User: The target is a WGR domain-containing protein from Bacillales.

Target sequence: MMLYKKVGAETKFWEVWKNGRSVTVHQGTVGTAGETEELELRLFQSAGRLMKQLADEKIRTGFEPMDEDEMYELVVQYRSEEGGMPDTSDERQVIDDLLDDCLEGTGNGFCDGMGTFSTFYYVLDLDKAFRTITEELAKHGFPDNIEIAYSEPGKDEYISLHPEGAMFVLMEDDDD

Starting antibody Fv, numbered sequentially along each chain: VH: QVQLVQSGAEVKKPGSSVKVSCKASGGTFSSEVISWVRQAPGQGLEWMGSIMPFIILKNYAQKFQGRVTITADESTSTAYMELSSLRSEDTAVYYCARIENGAFDHWGQGTLVTVSS VL: DIQMTQSPSSVSASVGDRVTITCRASQGISYFLNWYQQKPGKAPKLLIYAASTLDSGVPSRFSGSGSGTDFTLTISSLQPEDFATYYCQQGYYGRTFGQGTKVEIK

Computed backbone of the complex, before any changes:
């Protein structure tokens, strides 16, 4: 369960999930690590009911459910000497996990799906999301084989963010 | 056809700031990447940074991080570059350029900024 | 930052000569390498993008090759209008120019 609220020029995030015999709450400003709190379940207390109660309280303060129609799509495409790097590649999986973790950890997005040579994310604040992932990649030796592009909410045209100003064409596994 | 017209030459004192404008016409300003490149007298080319105006996404060269601010005004199709804490080595011709196919395919006429005491 | 190293720094040549300029990146940049020509007092002019693609209107005597870290610009038969300074530029991560190569009349 993930909720958002616009507060001036910033967006706040709030999310909740079940974690064994506890409920975890993670909240903060989109693009920051935020704060995490663990709430232990009482005897006979339902995790689902507690999460719904907490979410209803947040909604009353003006938080809203995530609307994918208002989010940017961010695509990371993997190249190799043979064309593209498939989703079964160990190298790609390490990068996919890194990017998913840093977007989710900052309340700014999540993985939407995987194509043959590309991984797709919904992100709320595009600029912050791009900075988050590129700074994280730089810490691990920035890869020499990726392209990063975005699509505006409700659009299906991709515009390159990395390499900046390049032409972006979504690669397909076309054996026809 | 794309045209980039820059503001006129400026003379500045050390420690001050300069703001150069770049007005674009003949293209779709919001989807274009506008960059700033400078060239000191007798020296090579040096990229300073870029902006994508629609999403206000900015990338700066590490050398200029903290001193350069690149902005855009979509309503006037104009990009701006502001360089603060000017020094004599900032004396240069400042170009704006459009990026297409990953390259600077169109350049403004250049703006000479002279920093002298 | 990705450093770009051009060689040579200058070339003294005659009309009709073949001129070769090399550019090396400090790390892999795939094919995201561009070449520019600049004459005194003028803005640079794009010659080649994506390592080997000629920009519209560029004479066929110019050619580019390479990928990864090593790139070459070749002028097959130098013309009077080709005396200029040439720059390579990577556009993969940030943007970095080589120091330039001045092509002079012998």
């Amino acid at each position: 369960m993930m909720l958002y609220k616009k507060v001036g020029a910033e967006t706040k995030f709030w999310e909740v999930w079940k974690n064994g015999r506890s409920v975890t709450v993670h909240q903060g400003t989109v693009g920051t690590a935020g704060e995490t709190e663990e709430l232990e379940l009482r005897l006979f207390q339902s995790a689902g009911r507690l999460m719904k109660q907490l979410a209803d309280e947040k909604i009353r303060t003006g938080f809203e459910p995530m609307d994918e129609d208002e989010m940017y799509e961010l695509v990371v495409q993997y190249r190799s000497e043979e064309g593209g790097m498939p989703d079964t590649s160990d190298e790609r999986q390490v990068i996919d996990d890194l990017l998913d973790d840093c977007l989710e950890g900052t309340g700014n997005g999540f993985c939407d799906g995987m194509g043959t040579f590309s991984t797709f994310y919904y992100v709320l604040d595009l600029d912050k999301a791009f900075r988050t992932i590129t700074e994280e990649l730089a810490k691990h030796g920035f890869p020499d084989n990726i392209e990063i592009a975005y699509s505006e909410p409700g659009k299906d045209e991709y515009i390159s963010l990395h390499p900046e100003g390049a032409m972006f064409v979504l690669m397909e596994d076309d054996d026809d | 056809q794309v045209q980039l017209v820059q503001s006129g030459a400026e003379v500045k004192k050390p420690g001050s700031s300069v703001k150069v404008s770049c007005k674009a016409s003949g293209g779709t300003f919001s989807s274009e990447v506008i960059s700033w490149v400078r060239q000191a007298p007798g020296q090579g080319l040096e990229w300073m940074g870029s902006i994508m105006p629609f999403i206000i996404l900015k990338n700066y060269a590490q050398k200029f991080q903290g001193r350069v601010t690149i902005t855009a005004d979509e309503s006037t199709s104009t990009a701006y570059m502001e360089l603060s804490s000017l020094r004599s080595e900032d004396t240069a011709v400042y170009y704006c350029a459009r990026i297409e196919n990953g390259a600077f395919d169109h350049w403004g006429q250049g703006t000479l900024v002279t920093v002298s005491s | 930052d990705i450093q770009m190293t051009q060689s040579p720094s200058s070339v003294s040549a005659s009309v009709g000569d073949r001129v070769t300029i090399t550019c090396r990146a400090s790390q892999g940049i795939s094919y995201f390498l561009n070449w520019y020509q600049q004459k005194p007092g003028k803005a640079p002019k794009l010659l080649i993008y994506a390592a080997s693609t000629l920009d519209s209107g560029v004479p066929s005597r110019f050619s580019g090759s390479g990928s990864g870290t090593d790139f070459t610009l070749t002028i097959s038969s130098l013309q009077p209008e080709d005396f200029a300074t040439y720059y390579c530029q990577q556009g993969y991560y940030g943007r970095t120019f080589g120091q330039g190569t001045k092509v002079e009349i012998k």

Expert: Every structure here is modelled, and every statement about binding comes from a predicted score for the interface, not a measurement.

User: What does VH S50I + VL Y93K do? VH S50 in CDR-H2 hydrogen-bonds to target E164, and VL Y93 in CDR-L3 rests against target F142 and H162.

Expert: This design is inferior by the score and has no reliable pose. Isoleucine cannot form serine's hydrogen bond, and lysine replaces an aromatic surface with a charge, so either could be responsible. The starting sequence remains the parent sequence.

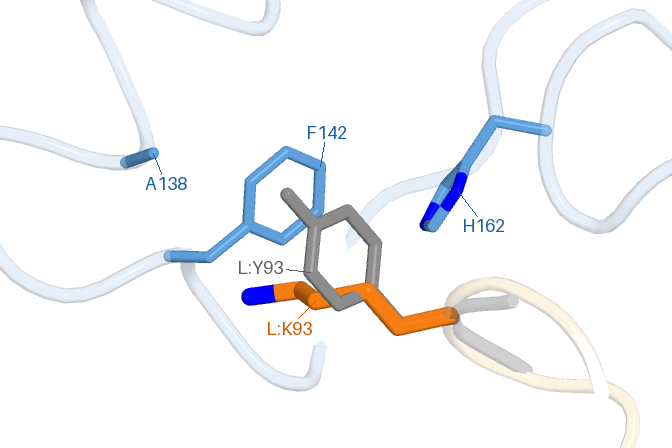
VL Y93K is overlaid on the parent's pose near target A138, F142 and H162, with the old side chain gray, the new one orange and the target blue. Each close-up shows one of several predicted models, with close polar atoms joined by dashes; the description keeps to bonds found in a majority of the models.

User: How about VH F54R + VL Y92S? VH F54 in CDR-H2 touches target E152. VL Y92 contacts target D144, H162 and P163 and hydrogen-bonds to H162 and the backbone of P143, N145 and I146.

Expert: Computed binding goes down, and the model cannot place the antibody with confidence. Serine is probably too short to reach tyrosine's many partners, though the arginine may also contribute.

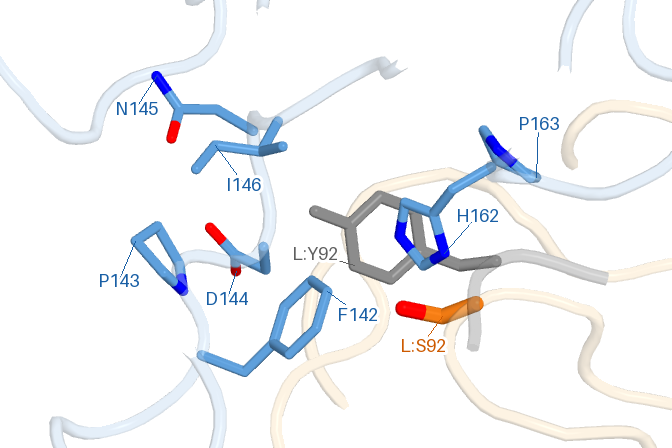
VL Y92S is shown with target F142 through I146, H162 and P163.

User: And VH I55T alone? This CDR-H2 isoleucine lies against target L126 and Y150.

Expert: It is predicted to weaken binding, leaving the pose uncertain. Threonine keeps the branched shape, but its hydroxyl likely suits this hydrophobic patch poorly.

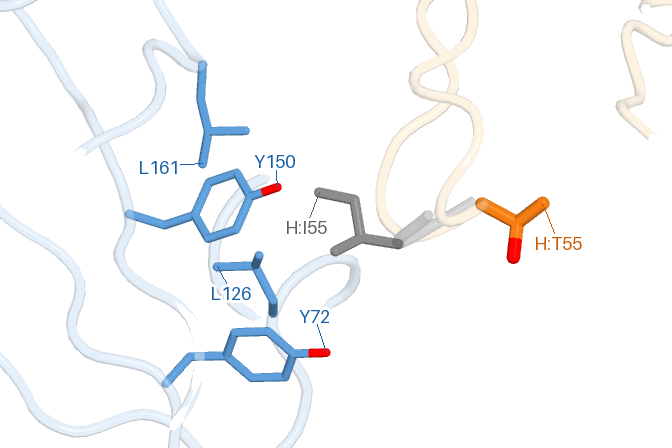
VH I55T is overlaid on the parent's pose near target Y72, L126, Y150 and L161.

User: What about VH V33I + VH G102D + VL Q27N + VL R95Q? VH V33 in CDR-H1 touches target E164, and VH G102 in CDR-H3 shares a backbone hydrogen bond with target G165. VL Q27 in CDR-L1 grazes target F142, while VL R95 in CDR-L3 makes a salt bridge and a backbone hydrogen bond to target E164.

Expert: The combination is inferior by the score, with no dependable pose. Removing a positive charge and adding a negative one near target E164 is a plausible cause, but none of the four is isolated.

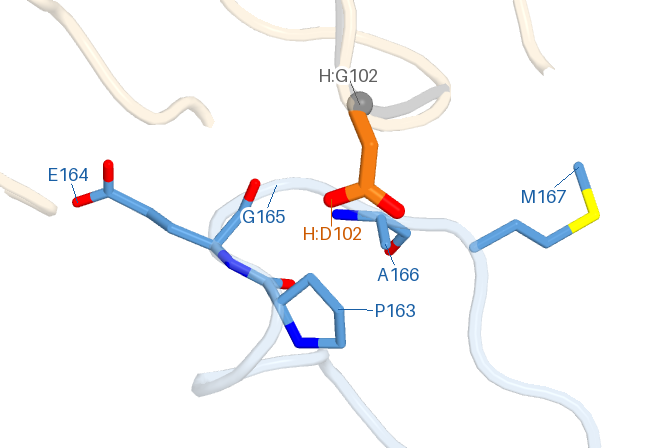
VH G102D is overlaid on the parent's pose near target P163 through M167.

User: What happens with VH L57I + VL S30P? VH L57 in CDR-H2 meets target D127 and F130, and VL S30 in CDR-L1 has no lasting contact.

Expert: Computed binding goes up, and this becomes the parent sequence. VH I57 adds target L126 to its helix contacts, and VL P30 settles against target D144, although VH K58 loses a backbone hydrogen bond to target R131. Extra packing at either site may explain the gain.

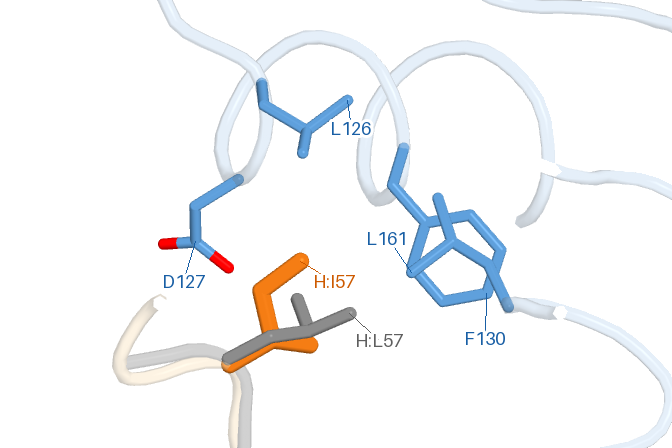
VH L57I is shown with target L126, D127, F130 and L161.

User: How does VH S50R + VH F54M fare? VH S50 still hydrogen-bonds to target E164, and VH F54 now just brushes target Y150.

Expert: It is far inferior by the score, and no trustworthy pose emerges. Arginine could in principle pair with the glutamate, but may be too long for the space. The methionine's share is unclear.

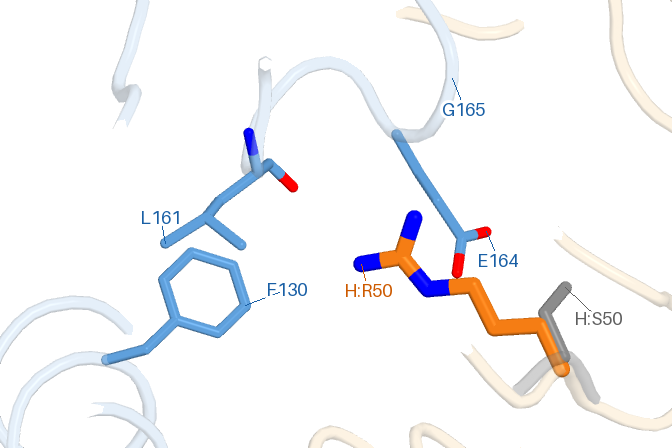
VH S50R is overlaid on the parent's pose near target F130, L161, E164 and G165.

User: What if VH S50R, replacing that partner of target E164, comes alone?

Expert: Computed binding falls sharply, again without a reliable pose, so the arginine is enough to do the damage. Together with the isoleucine design, this suggests that the position needs a small hydrogen-bonding side chain.

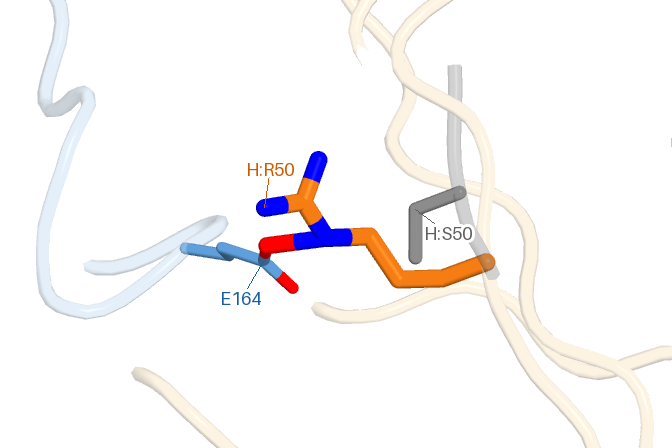
VH S50R is shown with target E164.

User: What about VH I55V + VL F32Y? In this parent sequence VH I55 contacts target Y150, and VL F32 in CDR-L1 leans on target P163.

Expert: The pair is predicted to strengthen binding, and both carry forward. VH V55 touches target L126 and Y150, while VL Y32 keeps target P163 and adds a hydrogen bond to E147. VH M52 also meets target E164, and VH K58 regains its bond to target R131. The added hydroxyl is a likely help, though valine's fit could matter too.

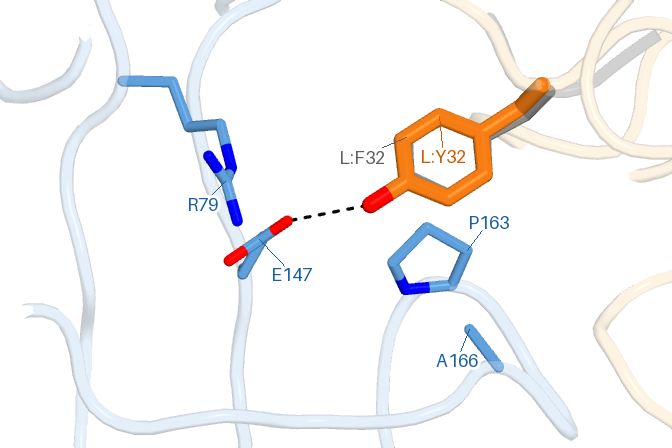
VL F32Y is shown with target R79, E147, P163 and A166.

User: And VH V55L, where valine sits against target L126 and Y150?

Expert: Predicted binding drops. Leucine keeps both contacts and reaches target Y72, but VH M52 loses target E164. Given the threonine result, the site seems to prefer a side chain that is both nonpolar and branched near the backbone.

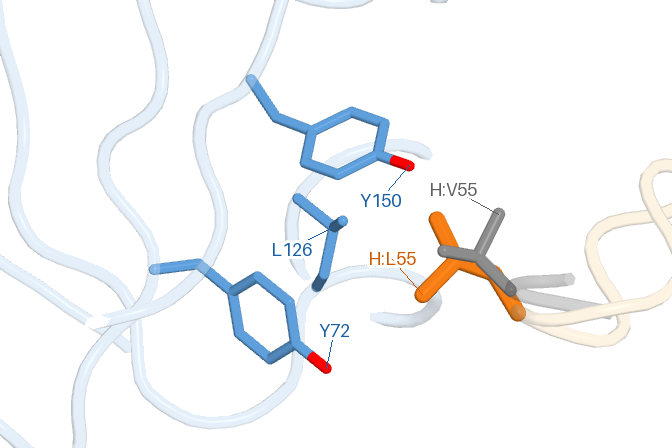
VH V55L is shown with target Y72, L126 and Y150.

User: What does VH I57L + VL Y93I do? VH I57 touches target L126, D127 and F130, and VL Y93 touches target F142.

Expert: By the score, it is inferior. VH L57 gives up target L126, while VL I93 keeps target F142. VH M52 and I99 lose target E164, and VL Y92 loses target P143. The interface appears looser, and either mutation could be the cause.

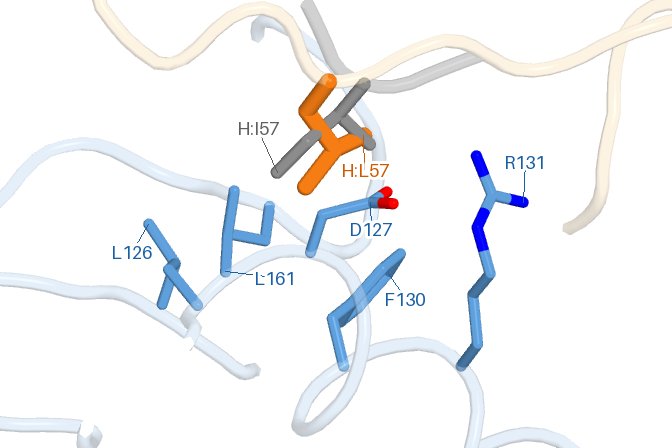
VH I57L is shown with target L126, D127, F130, R131 and L161.

User: How about VH K58T + VH N101D? Both residues hydrogen-bond through their backbones, VH K58 in CDR-H2 to target R131 and VH N101 in CDR-H3 to target G165.

Expert: Computed binding is essentially unchanged, so the parent sequence stays. VH D101 keeps its bond, which needs no particular side chain. VH T58 has no stable contact and VH I57 loses target F130, suggesting that the R131 bond is dispensable.

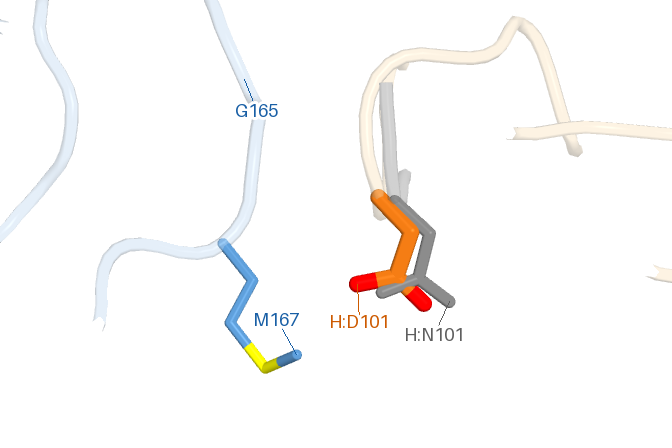
VH N101D is shown with target G165 and M167.

User: What about VH G102A? The glycine's backbone hydrogen-bonds to that of target G165.

Expert: This design is superior by the score and becomes the parent sequence. The bond survives, VL Q27 gains one to the backbone of target G141, and VH I99 loses contact with target G165. These contacts offer no clear explanation, but alanine may steady CDR-H3 by limiting its flexibility.

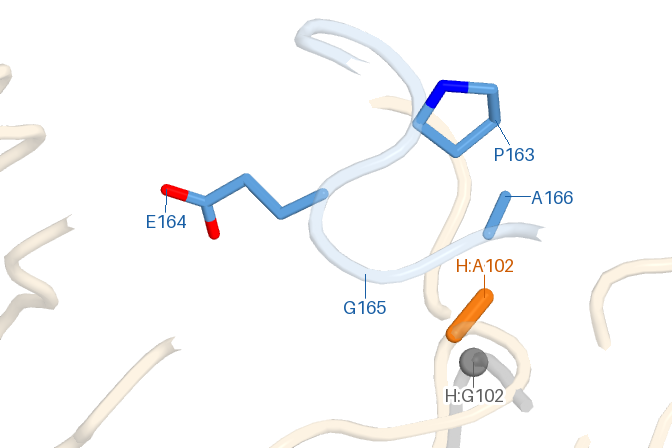
VH G102A is shown with target P163 through A166.

User: What comes of VH E100L + VL G28K + VL Y92H + VL Y93T? VH E100 in CDR-H3 skims target G165, and VL G28 in CDR-L1 skims target D144. VL Y92 is bonded and packed between target F142 through I146 and H162 and P163, and VL Y93 touches target F142.

Expert: They are predicted to weaken binding. VH L100 still only grazes target G165, and VL K28 meets target D144. VL H92 contacts only target D144, hydrogen-bonding to its backbone, and VL T93 scarcely reaches target H162. Other contacts come and go, but losing the tyrosines' network is the likeliest cost.

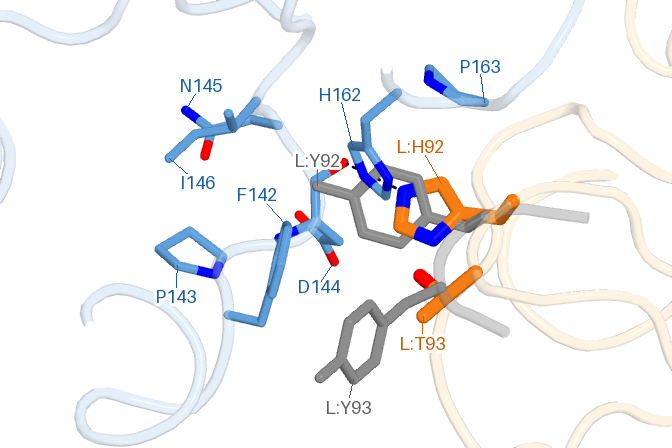
VL Y92H + VL Y93T are shown with target F142 through I146, H162 and P163.

User: And VH E32F + VH M52Q + VH P53L + VH F54K? VH E32 in CDR-H1 and P53 in CDR-H2 make no consistent contact. VH M52 touches target L161 and E164, and VH F54 touches target E152.

Expert: Computed binding rises, and all four enter the parent sequence. VH Q52 packs against target L161 and hydrogen-bonds to its backbone. VH K54 forms a salt bridge with target E152 and touches I159, and VH A102 gains target A166. VH F32 and L53 still lack steady contacts. The new polar pairings probably help, though neither is tested alone.

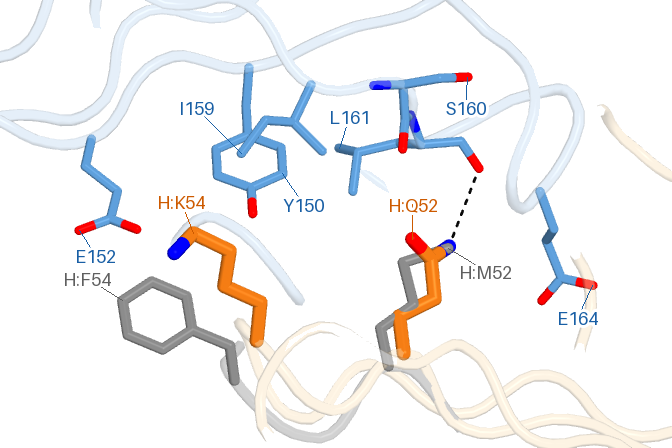
VH M52Q + VH F54K are shown with target Y150, E152, I159, S160, L161 and E164.

User: What about VL Y32I + VL Y92F? VL Y32 hydrogen-bonds to target E147 and touches P163. VL Y92 has its broad packing, plus hydrogen bonds to target P143, I146 and H162.

Expert: The design is far inferior by the score. VL I32 keeps target P163 but loses the E147 bond. VL F92 retains target F142, D144 and H162, but loses P163 and the bonds to the P143 and I146 backbone. The missing hydroxyls probably matter, in unknown proportion.

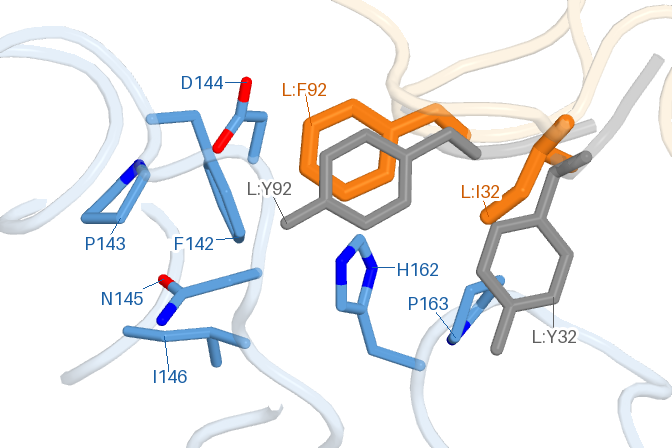
VL Y92F + VL Y32I are shown with target F142 through I146, H162 and P163.

User: How does VL Y93P do? The tyrosine rests against target F142 and H162.

Expert: It is predicted to weaken binding greatly. Proline makes no lasting contact, and the pose shifts: VH V55 loses target Y150, VH I57 loses target L126, and VH K54 trades target I159 for Y72 and L126. Removing the ring, perhaps while distorting CDR-L3, seems to unsettle the whole interface.

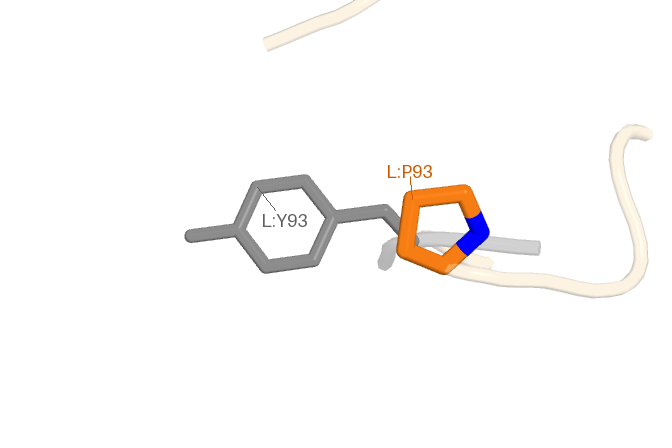
For VL Y93P, the old binder is overlaid on the new pose, with no target residue close enough to draw.

User: Which design is best overall, and what does this target want?

Expert: The best carries VH E32F + M52Q + P53L + F54K + I55V + L57I + G102A and VL S30P + F32Y. It is far superior to the start by the score, with a confidently predicted interface.

Its sequence is: VH: QVQLVQSGAEVKKPGSSVKVSCKASGGTFSSFVISWVRQAPGQGLEWMGSIQLKVIIKNYAQKFQGRVTITADESTSTAYMELSSLRSEDTAVYYCARIENAAFDHWGQGTLVTVSS VL: DIQMTQSPSSVSASVGDRVTITCRASQGIPYYLNWYQQKPGKAPKLLIYAASTLDSGVPSRFSGSGSGTDFTLTISSLQPEDFATYYCQQGYYGRTFGQGTKVEIK

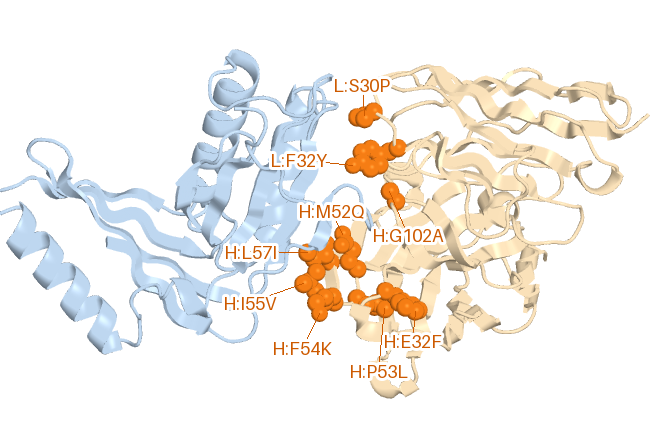
The final complex shows the target in pale blue and the binder in pale orange, with changed side chains as orange spheres.

The predictions favor surrounding target E164 with a small hydrogen-bonding VH S50, polar VH N59 and positive VL R95, while the backbones of VH N101 and A102 hold target G165. They favor tyrosine at VL 92 to link the target's P143 loop with H162, at VL 93 to cover target F142 and H162, and at VL 32 to reach target E147.

In CDR-H2, they favor nonpolar, beta-branched VH V55 and I57 against target L126, F130 and Y150. VH Q52 and K54 supply polar partners for the target's L161 backbone and E152, although their evidence comes only from a combined design.

The clearest things to avoid are arginine at VH 50, threonine or leucine at VH 55, and proline at VL 93. Every design that replaces VL Y92 or Y93 has weaker predicted binding, so both are best kept.